The target is a DUF2442 domain-containing protein from Variovorax.

Target sequence: MDEKICFIYSRDRKHRLAIFRRASGAFGSVEEYHFTNDEAGLEGWASFAPRTSYYADLDVAKRESIFDVSWPVGDEGFVSAADLS

Starting nanobody binder, numbered sequentially: QVQLVESGGGLVRTGGSLRLSCAASGSIDDDSLFKWYRQAPGLQREWIATIASPREAKYASSVEGRFTGSRENEETVYLYLNNLEPEDTAVYYCEVILVESGRFYWGQGTQVTVSS

Predicted complex (target, then binder):
Amino acid sequence: MDEKICFIYSRDRKHRLAIFRRASGAFGSVEEYHFTNDEAGLEGWASFAPRTSYYADLDVAKRESIFDVSWPVGDEGFVSAADLS
Amino acid sequence: QVQLVESGGGLVRTGGSLRLSCAASGSIDDDSLFKWYRQAPGLQREWIATIASPREAKYASSVEGRFTGSRENEETVYLYLNNLEPEDTAVYYCEVILVESGRFYWGQGTQVTVSS
């Protein structure tokens, strides 16, 4: 029931931070990495970490999650999940 | 509009110290974050520090214990570089992240050169 609501991408587009809303209404974040399958040109995003963070407020979730990012962030800022459709 | 200006770089001997500064001009929201990166010739840009408040900072393991960041005010951060070694030679970049507005800005960089 977790819903991804926005993303921050790395400058090289190989990493992103996904911010999601839990069924409880609280927020969390998870780092994802980009993968490709050259066979069919398939691509996607996968996570290597459990979803353990828990924030009551979206702005807090954004600030705390950006604080923990250790890769250079891209220039787009936050990208809404709705804008990716 | 926000512009960042890094300064304080220079030539220093091994074991020496420098203080880098990053000053933002323009409007900065209250929950902005500053990050420091460096890029040595032929290498990828490396994150080295994130500075959120006067006492809230995080460092890469490669510099922890030698580099210390501080936030003077909302527009200015410092990075104190101690016990410098030739491997620390790089262009040092500052980035500000305006969390509320969702905008990110980079500076032009300041050169640090550590001679043996």

All structures and binding effects here come from computation, not measurement.

What happens when the binder's CDR1 takes D31Y and K35Q? The pair is computed to be unfavorable. Neither the start nor the mutant docks convincingly, so contacts offer no explanation, and the start remains the reference.

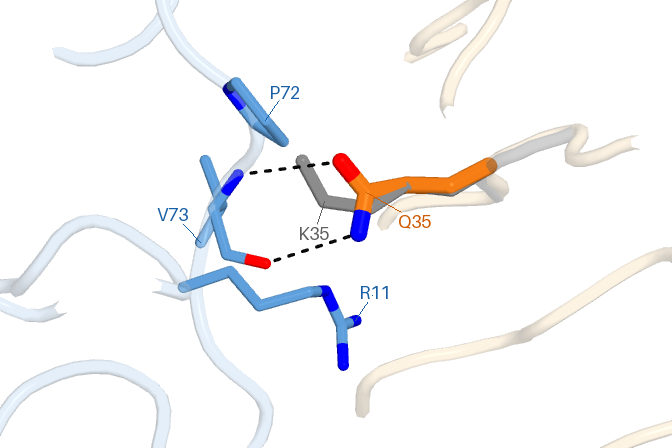
K35Q near target R11, P72 and V73, with the old binder overlaid on the new pose (old side chain gray, new orange, target residues blue). Here and below, any dashes link polar atoms that lie close in one sampled model; the discussion ignores those that don't recur across predictions.

How about T50I in CDR2 with F104I in CDR3? This mutant is also computed to be unfavorable. Isoleucine replaces a hydroxyl-bearing side chain and an aromatic one, but the binder's placement stays too uncertain to interpret.

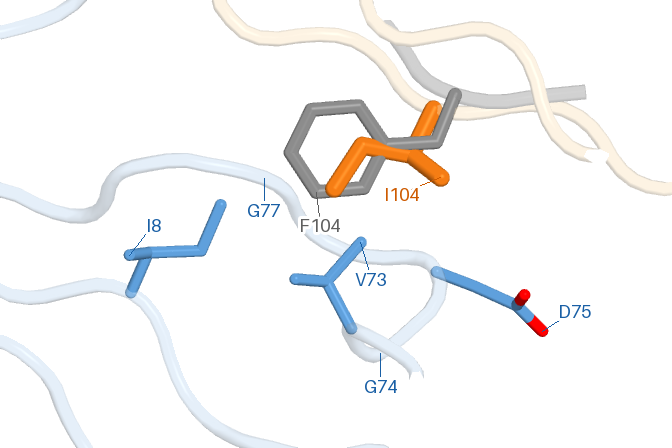
F104I beside target I8, V73, G74, D75 and G77.

What do R55F in CDR2 and V99I in CDR3 do? They are computed to be favorable, and become the reference. A credible pose emerges, with binder I99 against target D59, K62 and R63, while F55 makes no consistent contact. The longer isoleucine may suit the hydrocarbon stems of those charged residues, though neither mutation is tested alone.

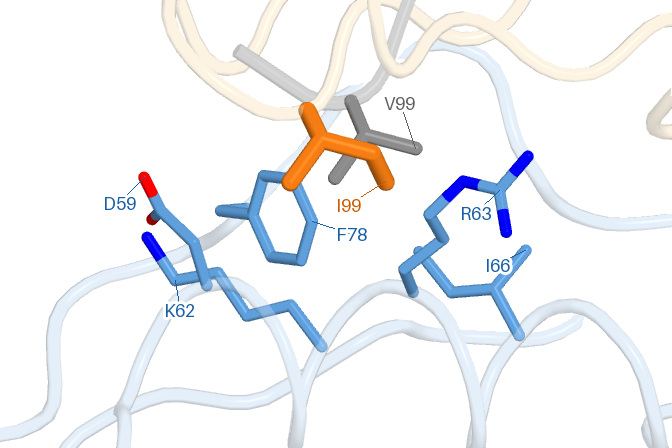
V99I with target D59, K62, R63, I66 and F78.

What follows from S32N in CDR1 plus L98I and E100L in CDR3? The change is computed to be strongly unfavorable. The original residues only graze target R63, F78 and D59, respectively, yet the mutant has no reliable pose. Such light contacts do not explain the loss.

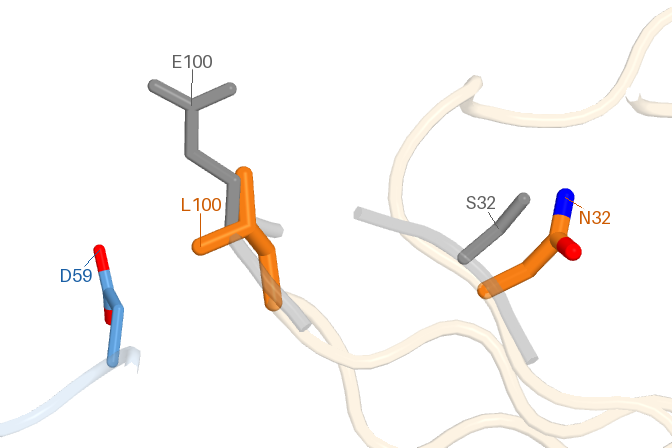
E100L and S32N, shown with target D59.

And if the binder takes K35V and E100K? That too is computed to be strongly unfavorable, and the pose becomes uncertain. Binder E100 only brushes target D59, but K35 lies against target I66 and hydrogen-bonds to the backbone of I66 and V69. Valine has neither the reach nor a donor group, which may account for the loss.

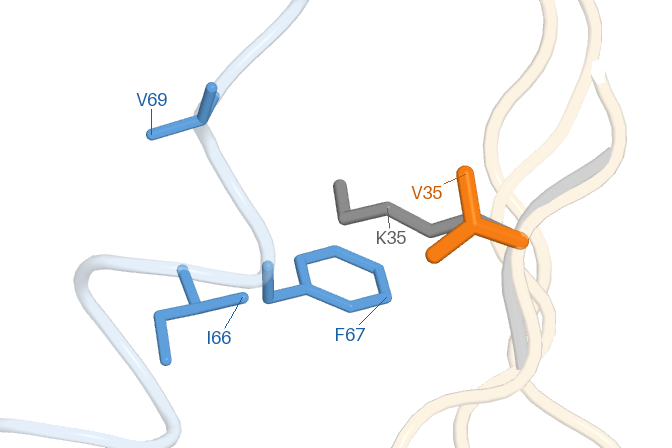
K35V near target I66, F67 and V69, with the mutant overlaid on the reference pose.

Does K35V behave differently alongside I99W? Again the mutant is computed to be strongly unfavorable, with no dependable docking. Besides losing lysine's hydrogen bonds, it puts a bulky indole where binder I99 fits against target D59, K62 and R63. Either mutation could be responsible.

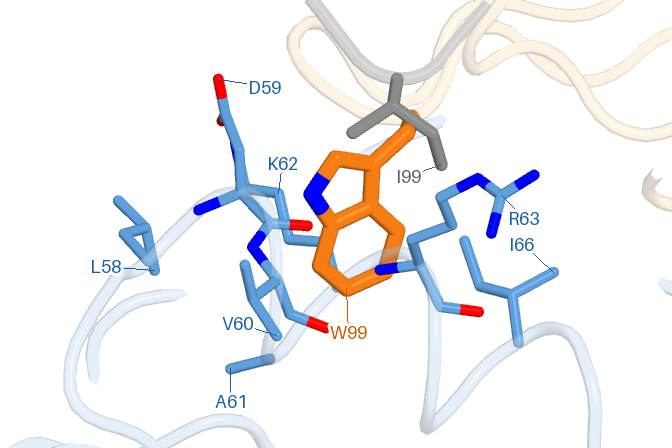
I99W among target residues L58 through R63 and I66, with the mutant overlaid on the reference pose.

What comes of K35R, E56R and G102S, one in each CDR? Together they are computed to be favorable and are carried forward. Binder R35 still donates hydrogen bonds, now to the backbone of target V69 and W71. Binder E56 had a salt bridge to target R63 but sat near the like-charged E64; R56 reverses this, pairing with E64 near R63 and keeping contact with F67. Binder S102 hydrogen-bonds to target K62 and rests on F78, which glycine only skimmed.

Elsewhere, binder K58 gains a salt bridge to target D68, while binder L33 and W106 lose contacts. The new polar pairings plausibly outweigh those losses, but the credit cannot be divided.

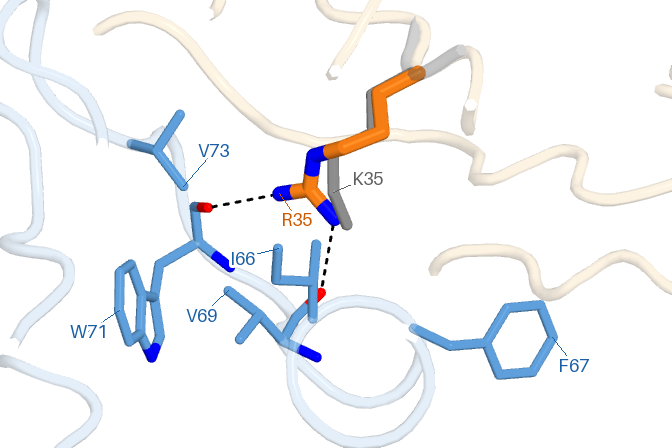
K35R with target I66, F67, V69, W71 and V73.

Where do R35Y and, in CDR3, E95P lead? They are computed to be strongly unfavorable, leaving no trustworthy pose. Tyrosine probably cannot reproduce arginine's bonds to the backbone of target V69 and W71. Binder E95 hardly meets target V73, but proline there could distort the strand entering CDR3.

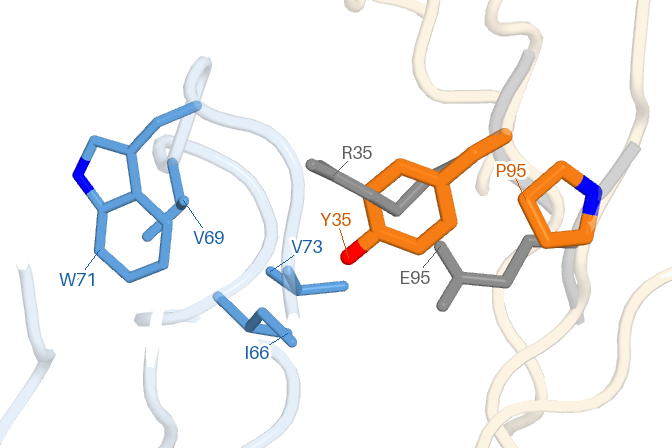
R35Y and E95P near target I66, V69, W71 and V73.

What is the effect of E100R and F104A in CDR3? This mutant is computed to be favorable and becomes the reference. Binder position 100 only brushes target D59 either way. Binder F104 lay against target I8, V73, G77 and F78; A104 instead meets D75 and forms a main-chain hydrogen bond with it. In the framework, binder Y37 gains a bond to the backbone of target S70, while W47 leaves target W71. Removing the ring may let the backbones approach more closely.

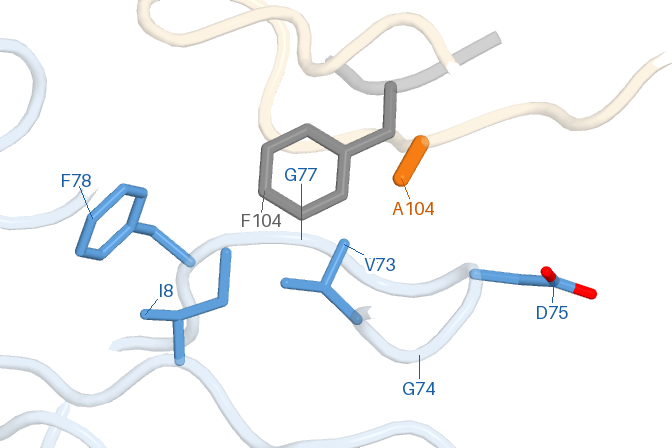
F104A with target I8, V73, G74, D75, G77 and F78.

How do L33I in CDR1 and P54G in CDR2 fare? The pair is computed to be strongly unfavorable. Binder residue 33 keeps target R63 but loses F67. Position 54 has no stable contact in either form, yet nearby binder A52 loses its bond to target R63, and R56 loses E64 and F67. Glycine may loosen a loop that proline held in shape.

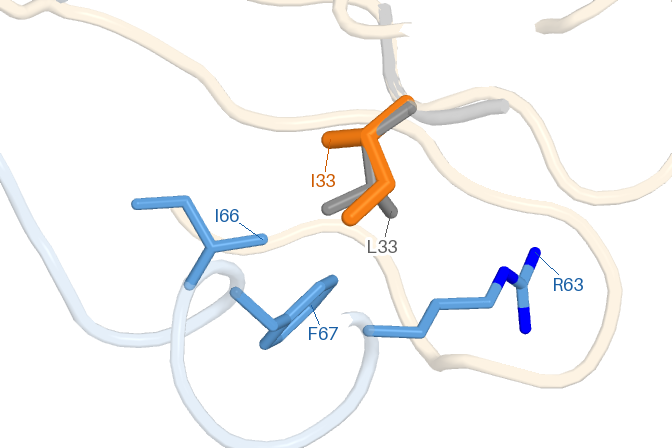
L33I beside target R63, I66 and F67.

What if two binder arginines turn acidic, through R35D and R56E? The result is computed to be strongly unfavorable, and docking is no longer clear. Aspartate cannot donate R35's hydrogen bonds to the backbone of target V69 and W71, and glutamate cannot keep R56's salt bridge to target E64. Both losses may matter.

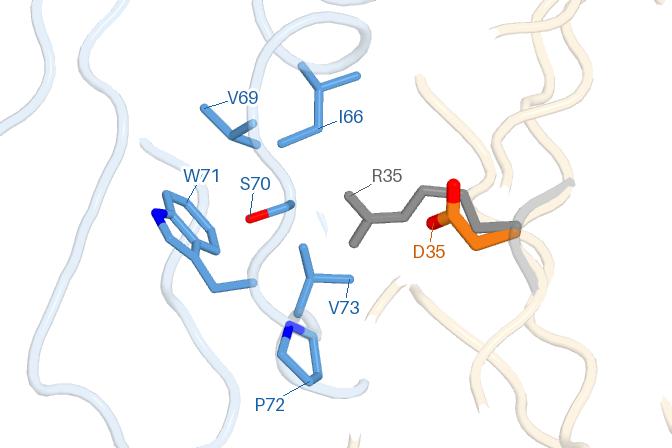
R35D near target I66 and V69 through V73, with the mutant overlaid on the reference pose.

How does the binder respond to D31E with I99F? The combination is computed to be unfavorable. Binder E31 keeps a backbone bond to target R63, adds a salt bridge to it, and escapes the like charge of D59. Binder F99 keeps target D59 and R63 but trades K62 for V60, and binder A104 loses its packing against target D75. The ring may displace CDR3 enough to outweigh the new salt bridge.

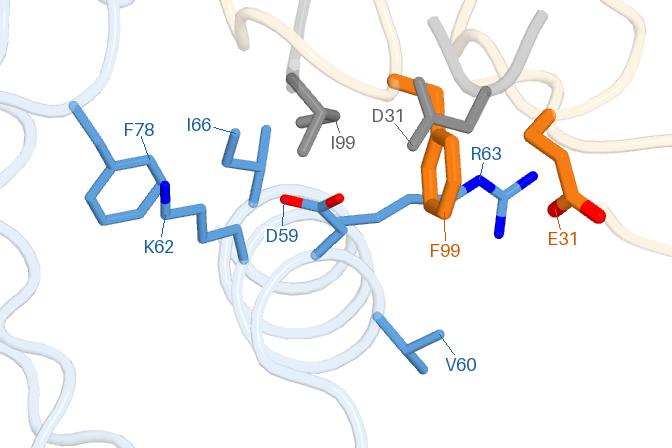
I99F and D31E with target D59, V60, K62, R63, I66 and F78.

What about restoring two starting residues with I99V and A104F? This is computed to be strongly unfavorable. The shorter binder V99 loses target K62. Binder F104 regains target I8, V73, G77 and F78 but gives up the backbone bond to D75, while binder Y37 loses its bonds to target S70 and W71. The added hydrophobic contact apparently does not compensate.

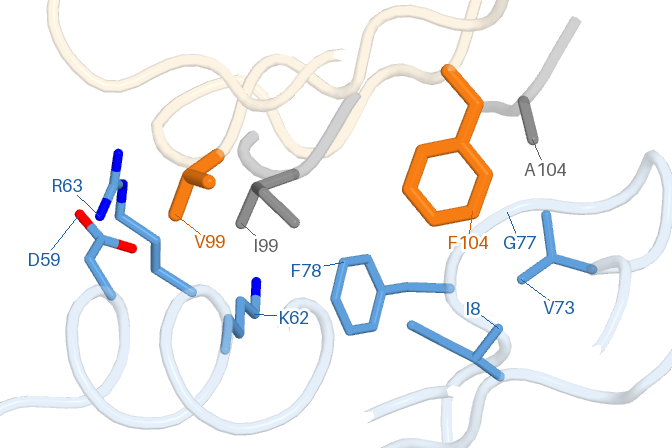
A104F and I99V with target I8, D59, K62, R63, V73, G77 and F78.

And A104F paired with S102G? That mutant is computed to be unfavorable. Binder residue 102 still bonds to the backbone of target F78, now through its own main chain. Binder F104 again exchanges target D75 for the patch around I8, and binder Y37 again leaves target S70, suggesting that the ring shifts how the binder sits.

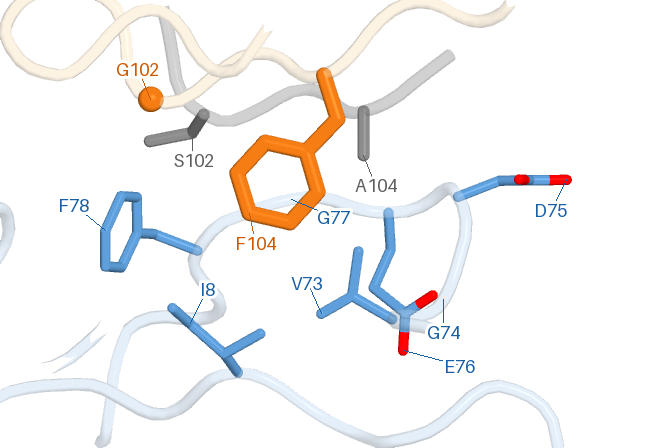
A104F and S102G with target I8 and V73 through F78.

What do D31G, I99V and the CDR3 mutation R103L bring? They are computed to be strongly unfavorable. Binder G31 loses the backbone bond to target R63. Binder V99 keeps the same partners as isoleucine, and position 103 still only skims target D75, E76 and G77. Binder Y37 loses target S70. A more flexible CDR1 might contribute, but the contacts explain little of so large a drop.

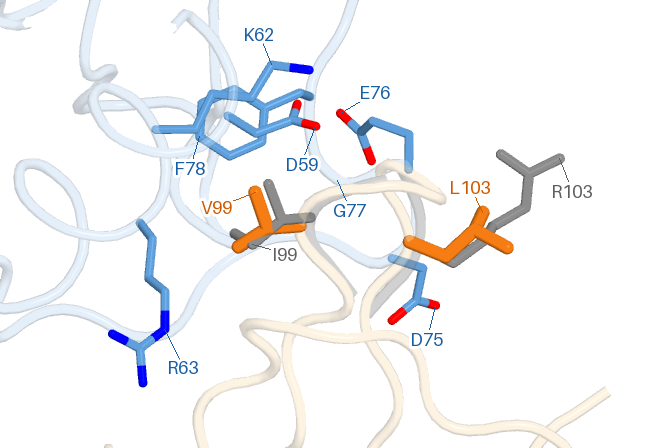
I99V and R103L with target D59, K62, R63 and D75 through F78.

How does R35K combine with A104F? The pair is computed to be unfavorable. Binder K35 still bonds to target backbone, at I66 and V69 instead of V69 and W71. Binder F104 settles against target I8, I66, V73 and G77 at the cost of the D75 bond, and binder Y37 loses its bonds to target S70 and W71. This recurring pattern points toward phenylalanine, without isolating it.

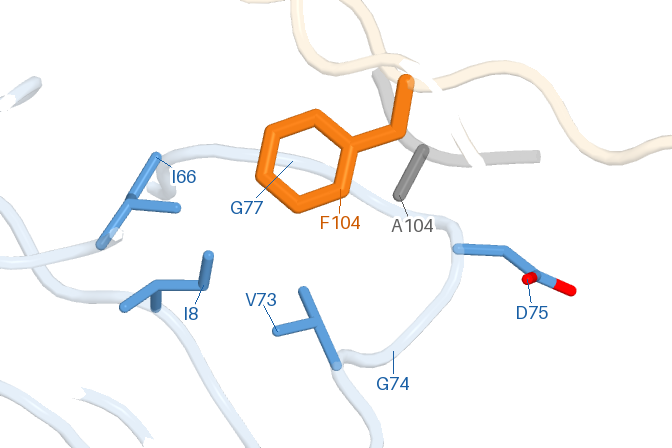
A104F with target I8, I66, V73, G74, D75 and G77.

What happens with L33I, R35K and E95L together? They are computed to be favorable and give a new reference. Binder I33 keeps both target R63 and F67 this time, so isoleucine is tolerated when P54 remains. Binder K35 lies along target I66 and bonds to the backbone of I66, F67 and V69. Binder L95 replaces glutamate's hydrogen bond to target V73 with nonpolar contact, which plausibly suits a valine neighbor. Binder I97 moves from target V73 to I66, and Y37 leaves target S70, so that contact seems dispensable.

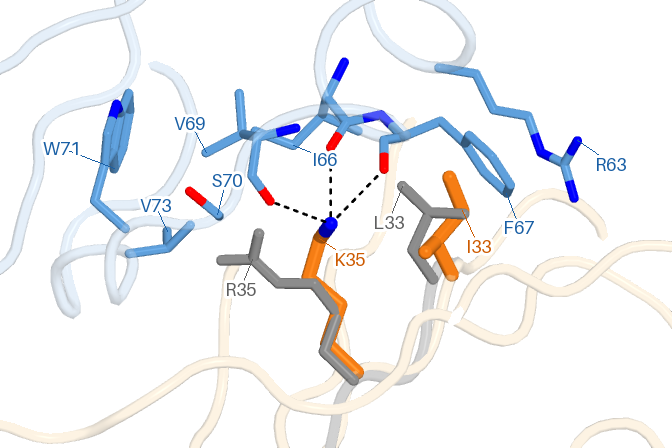
R35K and L33I with target R63, I66, F67, V69, S70, W71 and V73.

This mutant is the best design overall, predicted to bind far better than the start and with a confidently modelled interface. It carries L33I, R55F, E56R, E95L, V99I, E100R, G102S and F104A, with lysine restored at 35.

Final sequence: QVQLVESGGGLVRTGGSLRLSCAASGSIDDDSIFKWYRQAPGLQREWIATIASPFRAKYASSVEGRFTGSRENEETVYLYLNNLEPEDTAVYYCLVILIRSSRAYWGQGTQVTVSS

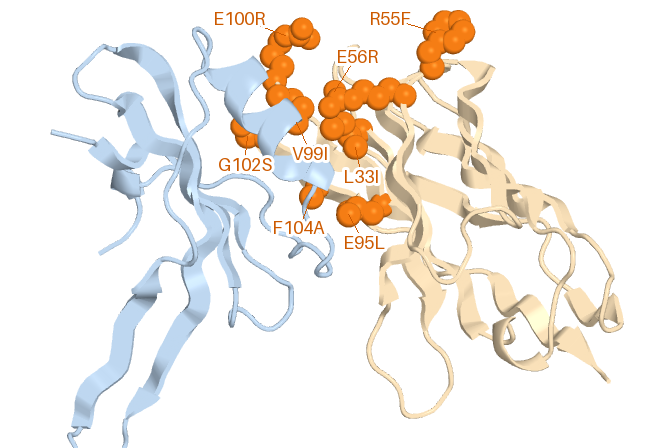
The final complex, with the target pale blue, the binder pale orange and side chains that differ from the start as orange spheres.

So what does this target want? The predictions favor lysine or arginine at binder position 35, donating hydrogen bonds to the target backbone between I66 and W71. They favor aliphatic side chains at binder 33, 95, 97 and 99, covering target F67, V73, I66 and the stems of K62 and R63, with isoleucine preferred at 99. Binder R56 and K58 complement target E64 and D68, and S102 bonds to target K62 and F78. Framework Y37 and W106 supply aromatic contact around target P72. Alanine is favored at binder 104, although it has no steady contact in the final model.

The predictions argue against uncharged or acidic residues at binder 35, valine or aromatic rings at 99, phenylalanine at 104, proline at 95, and glycine at 31 or 54. Since every mutant combines mutations, each preference remains an inference.